A nanobody against a DUF7718 domain-containing protein

A phenylalanine on one of the target's helices offers its ring to a binder, at a site that also takes in neighboring strands and a loop. The target is a DUF7718 domain-containing protein from Chloroflexota, and the sequence shown may be just one domain of it.

Target: MSETQFIVYLDEAQRNRYRHWHIWRFGEITGFLIQYEAFINEQWYPVVRYDATHGQPHRDVLHPDGSQSKEMYSYYNNAEVVTIGKQDIFRNWQQYRASFEREMER

Starting nanobody (VHH): QVQLQESGGGLVQAGGSLRLSCAASGRTDLIYLMGWYRQAPGKERELVATIYYGGSTKYADSVRGRFTIARDNAKNTVYLQMNSLNPEDTAVYYCNANSLSDEGEGPEEYWGQGTQVTVSS

Predicted structure:
């Protein structure tokens, strides 16, 4: 069993970051969490999360009001969803941030 | 794995301009940071400029206002436009990239082979 976790900043101002965690057992990923986090108004907010907390990998889009929108990746294994999630966050975090900030203005 | 190939170096008169290019190949889809470093004979390698995938930049004080870094994400290529060159800019210029690693490892750093820039007075 091995466990990996790290954070990478996505911009020079360090107001956007990628969080990564996974557990490796018996030649496969048995648990993971990867997440885009935004620094807004002096605190960090989780905005997009990929994980397998309930046995099936999925994406959560987190909203400022505490609600979340869930998309299941039931036909994918954990390693595939980690790859999909990395690419989604890397390419789209600016759009996710903009939507989250827009929702906060209410 | 990422490979970096620099081009555009050479000999130029003081006051002249050069444009360096660095093309990344291999697993390029997760390169979050690219940049240029330089090393003059007898000196430590130093930062010149960096640029994030999203476009935010950083420059060394010695090149600010004279050099511009730019990135073409579709081509996985970073450019360094060097204007108003002086003999103190003479160095080997190295491309650098940082990528999100495959599972089991943290972020990974890659270096090019370097390209010589020589500025004559």
């Amino acid at each position: 069993m091995s466990e990996t976790q790290f954070i990478v900043y996505l911009d020079e101002a360090q107001r956007n970051r990628y969080r990564h965690w996974h557990i490796w057992r018996f030649g496969e990923i048995t648990g993971f969490l990867i997440q885009y986090e935004a620094f807004i108004n002096e605190q960090w907010y989780p905005v997009v999360r990929y994980d397998a907390t309930h046995g099936q990998p999925h994406r959560d889009v987190l909203h400022p009001d505490g609600s979340q929108s869930k998309e299941m990746y039931s036909y994918y294994n954990n390693a595939e969803v980690v790859t999909i999630g990395k690419q989604d966050i890397f390419r789209n975090w600016q759009q996710y941030r903009a939507s989250f900030e827009r929702e906060m203005e209410r | 794995q990422v490979q970096l190939q620099e081009s555009g170096g050479g000999l130029v008169q003081a006051g002249g301009s050069l444009r360096l290019s660095c093309a990344a190949s291999g697993r390029t889809d997760l390169i979050y940071l690219m940049g240029w470093y330089r090393q003059a004979p007898g000196k430590e390698r130093e930062l010149v400029a960096t640029i994030y995938y999203g476009g935010s930049t950083k420059y060394a004080d010695s090149v600010r206002g004279r050099f511009t870094i730019a990135r073409d994400n579709a081509k996985n290529t970073v450019y360094l436009q060097m204007n108003s060159l002086n003999p103190e800019d003479t160095a080997v210029y190295y491309c650098n990239a940082n990528s999100l690693s495959d599972e089991g490892e943290g972020p990974e750093e890659y270096w090019g082979q370097g390209t010589q820039v020589t500025v004559s007075s």

All structures and effects here come from prediction rather than measurement, and real binding may differ. Residues are numbered sequentially along each chain, without an antibody numbering scheme. Each variant makes one substitution in the nanobody and is compared with the baseline, the best design up to that point.

Q: G54 in CDR2 only grazes the target's Q94. What does G54A do?

A: Computed binding goes up, and G54A joins the baseline. The alanine packs against the target's W93, while the nanobody's L100 gains contact with target F6. The added methyl group probably covers nonpolar surface that glycine cannot reach.

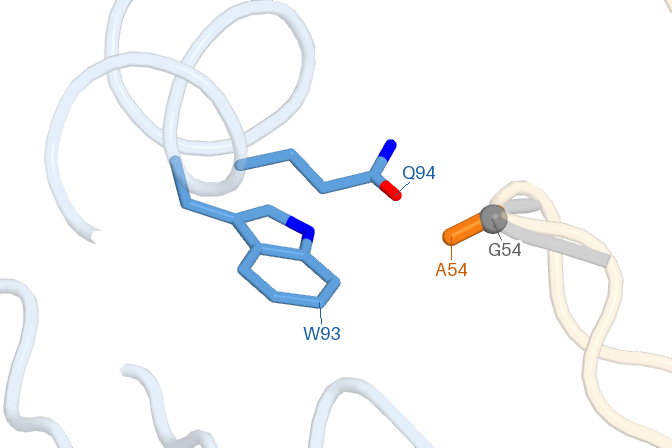
G54A beside target W93 and Q94, with the old side chain in gray, the new one in orange and target residues in blue. Throughout, dashed lines are the polar contacts of just the one model drawn; the description keeps to bonds found in a majority of the models.

Q: P107 in CDR3 rests on the target's strand residues F6 and V8. How does P107L fare?

A: Computed binding falls sharply. Leucine touches the same residues, but the nanobody's L30 loses the target's helix phenylalanine, F90, and its L100 loses target V8. Proline's ring restricts the backbone, so it may hold a loop shape that leucine cannot.

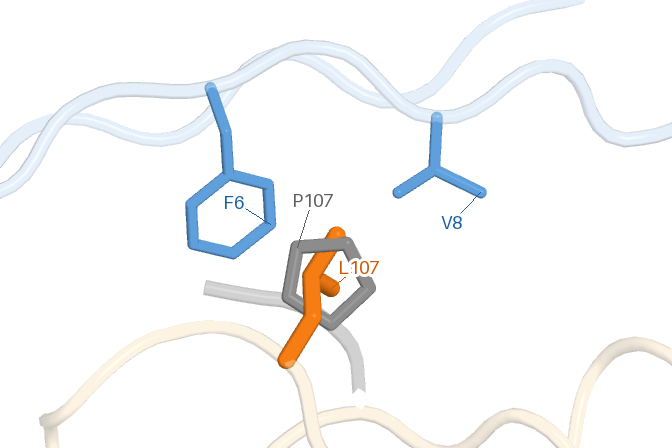
P107L with target F6 and V8.

Q: G106 in CDR3 brushes the target's T4 and F6. What follows from G106Q?

A: Computed binding holds steady, so glycine stays. Glutamine does pack on target F6, but an extra contact need not bring a net gain.

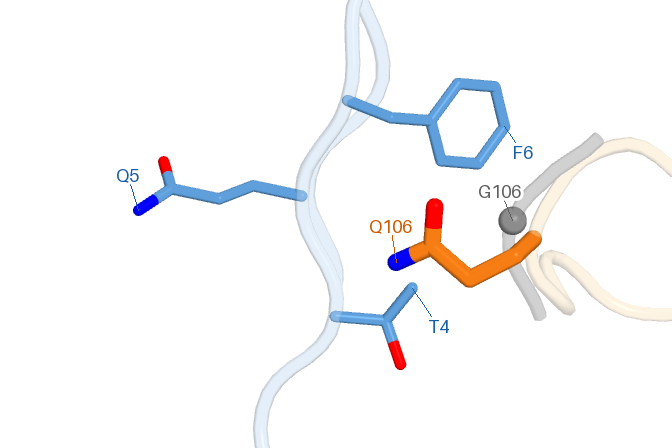
G106Q with target T4, Q5 and F6.

Q: D29 in CDR1 hydrogen-bonds to the target's Q87 in the starting design, and in the baseline it makes a backbone hydrogen bond to target R91. What happens with D29L?

A: Computed binding drops steeply, and the nanobody can no longer be placed reliably on the target. Leucine's side chain has neither charge nor hydrogen-bonding groups, which probably suits this polar stretch of helix poorly.

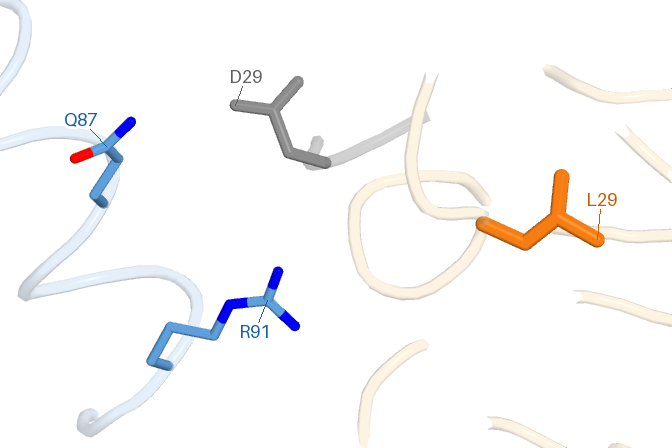
D29L overlaid on the baseline's pose, with target Q87 and R91.

Q: What if P107, lying against the target's F6 and V8, is changed by P107V?

A: The result is a large fall in computed binding. Valine loses target F6 and hardly reaches V8, and the nanobody's L30 again leaves target F90. Since leucine and valine are both nonpolar, proline's shape and rigidity seem to be what counts.

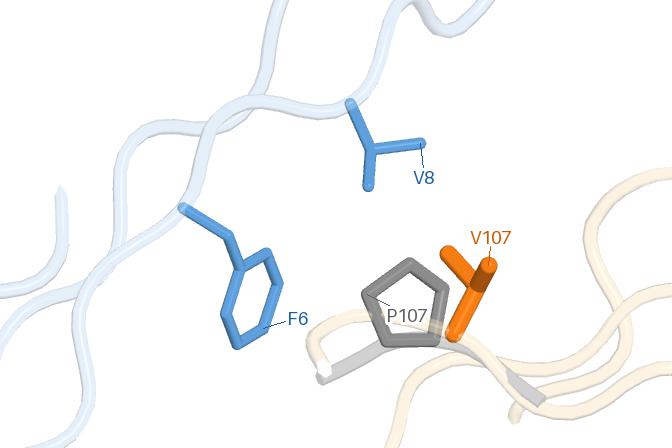
P107V with target F6 and V8.

Q: I31 in CDR1 has only a glancing contact with the target's F90. Does I31V matter?

A: Computed binding is about the same, and isoleucine is kept. Valine skims F90 just as lightly, and the nanobody's L100 loses target F6 at no evident cost. The trimmed carbon apparently contributes little.

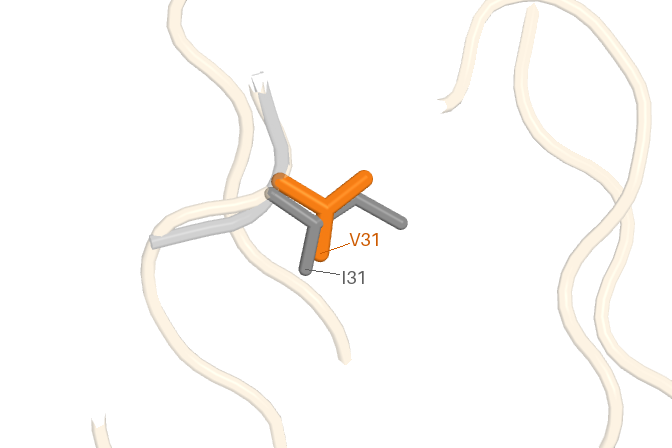
I31V, with no target residue near enough to draw.

Q: K58 in the CDR2 region lies against E12 in the target's loop. What is the effect of K58T?

A: Computed binding goes down by a wide margin. Threonine scarcely reaches E12. The nanobody's L100 also loses target F6, but that happened harmlessly with I31V. The likelier cause is the loss of a long, positive side chain beside a glutamate.

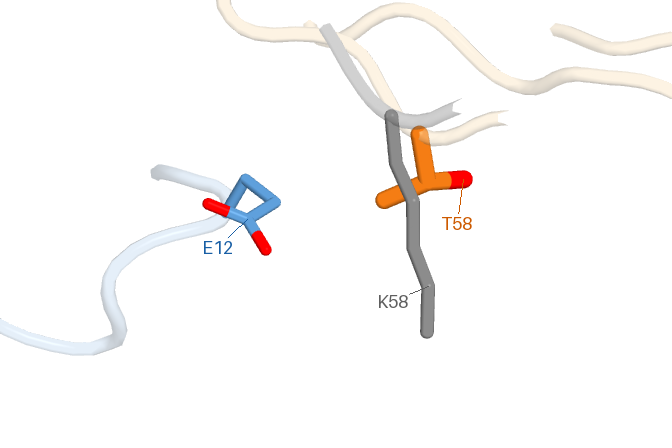
K58T with target E12.

Q: Y52 in CDR2 packs along the target's L10, D11 and E12. How does Y52V compare?

A: It sends computed binding far down and leaves no trustworthy pose. Tyrosine offers a broad ring for the loop to lie against, and valine is probably too small to span that surface.

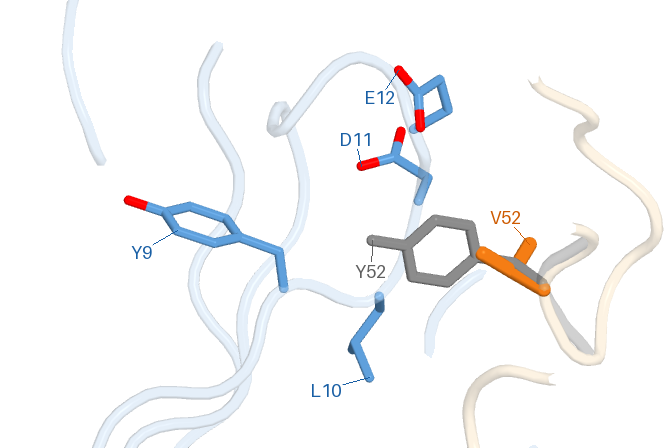
Y52V overlaid on the baseline's pose, with target Y9, L10, D11 and E12.

Q: E105 in CDR3 lightly touches the target's T4 and F6. What comes of E105A?

A: Computed binding hardly moves, and glutamate remains. Alanine keeps only a faint contact with target F6, suggesting that neither the charge nor the length of E105 does much here.

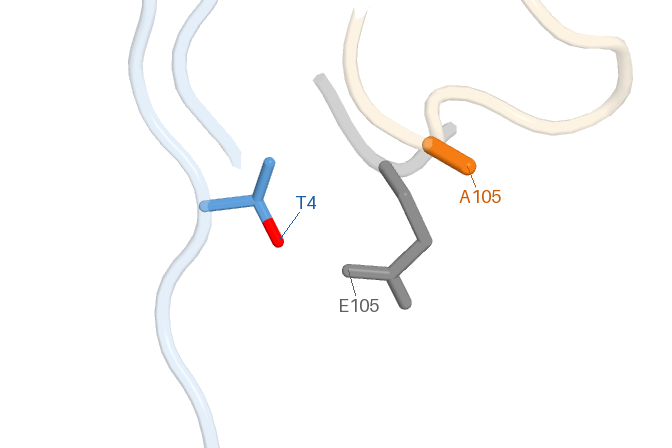
E105A with target T4.

Q: Y53 in CDR2 packs on the target's F90 and R91 and hydrogen-bonds to R91. What does Y53I do?

A: Computed binding rises, so the baseline now carries Y53I along with G54A. Isoleucine gives up R91 and packs on target L10 and F90. The nanobody's A54 gains a backbone-to-backbone hydrogen bond with target L10 and packs on D11, and its L100 reaches target F90. The smaller, branched side chain probably lets CDR2 settle closer to the target's loop, outweighing the lost hydrogen bond.

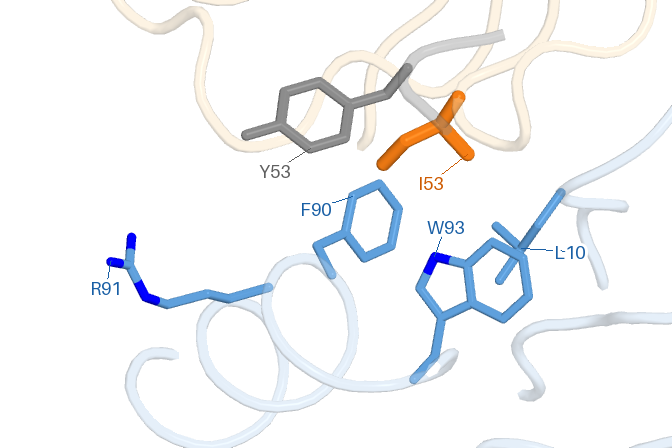
Y53I with target L10, F90, R91 and W93.

Q: G104 in CDR3 skims the target's T4 and H22. Does G104S alter anything?

A: There is no clear change in computed binding, and the baseline stands. Serine touches the same residues just as faintly, so its hydroxyl seems to find no useful partner.

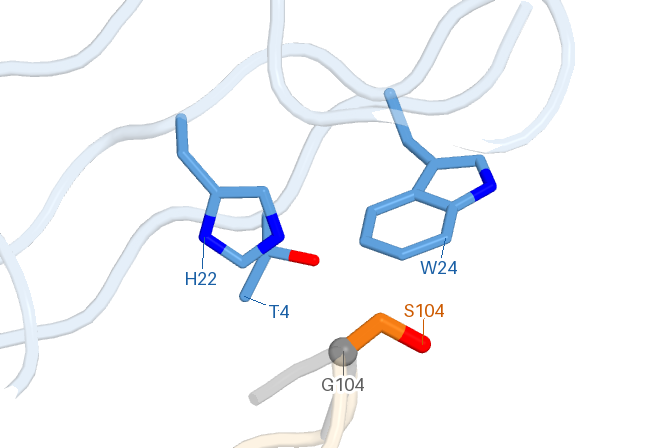
G104S with target T4, H22 and W24.

Q: And what of G104A, at that same light contact with target T4 and H22?

A: Computed binding stays level, and glycine is retained. Alanine makes no lasting contact with the target. Together with the serine variant, this suggests that position 104 contributes little.

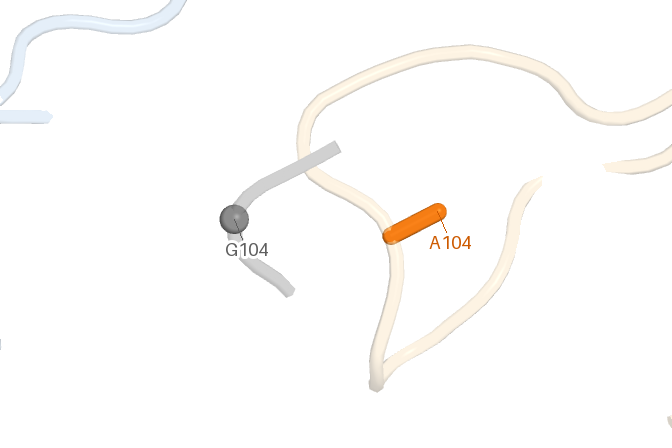
G104A with the earlier nanobody overlaid on the new pose and no target residue near enough to draw.

Q: Y32 in CDR1 packs on both V8 in the target's strand and F90 in its helix. How does Y32V fare?

A: A steep loss of computed binding follows, and the pose becomes uncertain. Valine is nonpolar but probably too short to bridge strand and helix as the tyrosine ring does.

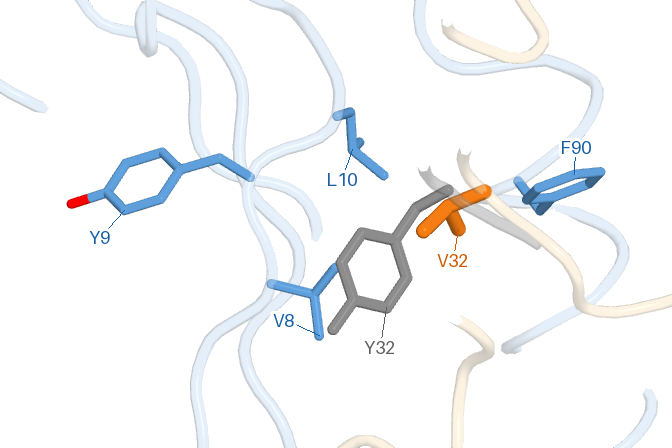
Y32V overlaid on the baseline's pose, with target V8, Y9, L10 and F90.

Q: S101 in CDR3 makes a backbone hydrogen bond to the target's K86. What happens with S101I?

A: Computed binding is essentially unchanged, so serine stays. Isoleucine keeps that bond, which makes sense if it needs only the main chain at position 101. The nanobody's D29 loses its hydrogen bond to target Q87, so that particular bond may be dispensable.

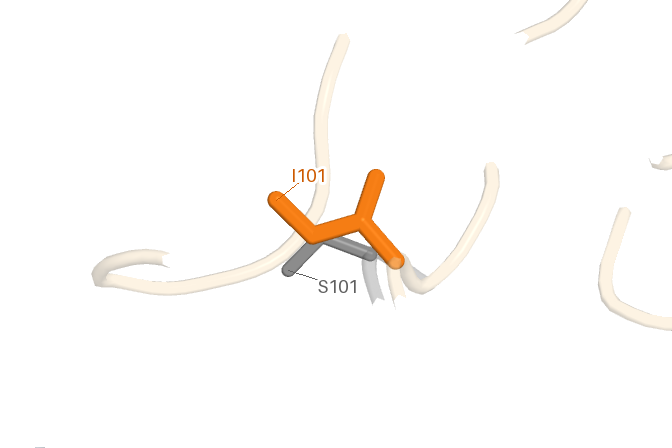
S101I, with no target residue near enough to draw.

Q: D102 in CDR3 is only just in contact with the target's K86. What does D102E bring?

A: It leaves computed binding where it was and is not carried forward. Glutamate grazes target T83 as well as K86. The charge is the same, and the extra length apparently secures no firm interaction.

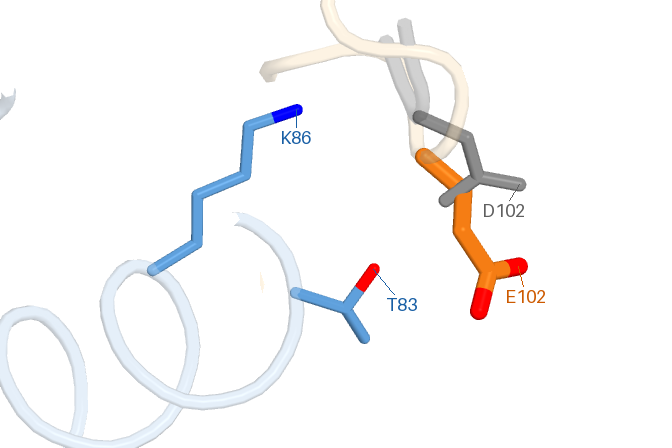
D102E with target T83 and K86.

Q: L100 in CDR3 sits among the target's F6, V8, Y18, K86 and F90. What is the effect of L100V?

A: Computed binding shows little difference, and leucine is kept. Valine loses target V8 but holds the rest, while the nanobody's I53 slips off target F90. A somewhat smaller nonpolar side chain seems to fill this space adequately.

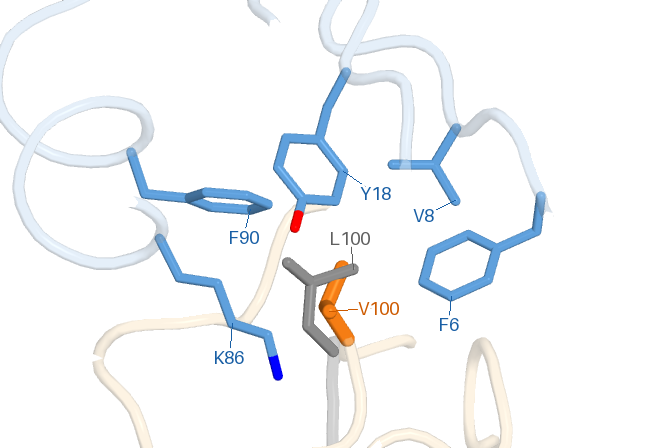
L100V with target F6, V8, Y18, K86 and F90.

Q: With Y32 spanning the target's V8 and F90, how does Y32R compare?

A: Computed binding plunges, and no dependable pose emerges. Arginine has length, but it would bring a charge to a nonpolar patch. Taken with Y32V, this points to a need for a broad, uncharged ring.

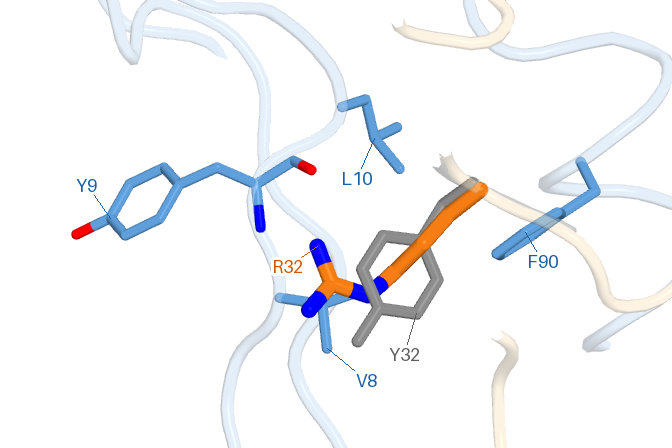
Y32R overlaid on the baseline's pose, with target V8, Y9, L10 and F90.

Q: What does L100W do where L100 meets the target's F6, V8, Y18, K86 and F90?

A: Computed binding goes down heavily, and the nanobody's placement is left in doubt. Since leucine and valine both fit, tryptophan is probably too bulky for the space between strands and helix.

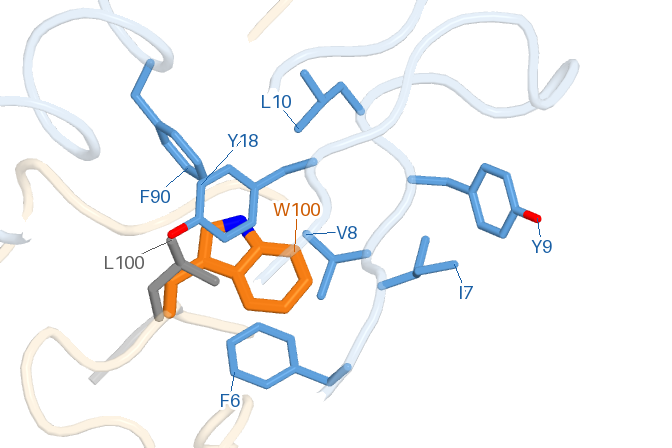
L100W overlaid on the baseline's pose, with target residues including F6, V8, Y18 and F90.

Q: Y52 lines the target's L10, D11 and E12. What follows from Y52N?

A: The fall in computed binding is large, with no reliable pose. Asparagine can form hydrogen bonds, yet it does not replace tyrosine any more than valine does. The ring's size and flat face are the likely requirement.

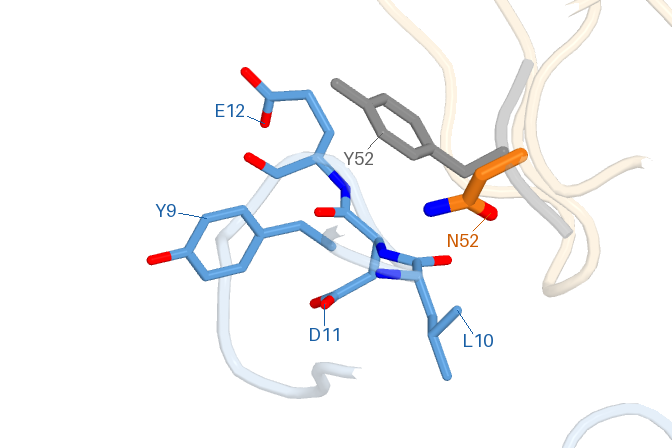
Y52N overlaid on the baseline's pose, with target Y9, L10, D11 and E12.

The best design overall carries G54A and Y53I. Its computed binding is far above that of the starting nanobody, and its interface is predicted with confidence.

Final nanobody: QVQLQESGGGLVQAGGSLRLSCAASGRTDLIYLMGWYRQAPGKERELVATIYIAGSTKYADSVRGRFTIARDNAKNTVYLQMNSLNPEDTAVYYCNANSLSDEGEGPEEYWGQGTQVTVSS

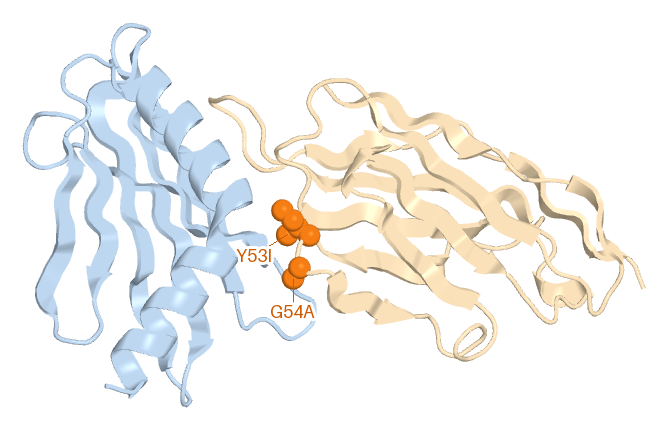
The final complex, with the target in pale blue, the nanobody in pale orange and the side chains that differ from the start as orange spheres.

The predictions favor a binder that covers the nonpolar surface running from the target's F6 and V8 to its F90. On the nanobody, this means tyrosine at 32, a modest aliphatic side chain such as leucine or valine at 100, and proline at 107. L30 also packs on target K86 and F90, though no variant tests it.

Along the target's L10, D11 and E12, the predictions favor the nanobody's tyrosine at 52, isoleucine at 53, alanine at 54 and the long, positive lysine at 58. The alanine also reaches target W93, and the nanobody's S56 hydrogen-bonds to the backbone of target E12. Beside the target's Q87 and R91, aspartate is preferred to leucine at 29.

Nanobody positions 31, 101, 102, 104, 105 and 106 tolerate the substitutions tried but gain nothing from them. The changes predicted to cost most, and so to avoid, are removing the ring at 32 or 52, replacing proline at 107, crowding 100 with tryptophan, and trading the charge at 29 or 58 for leucine or threonine, respectively.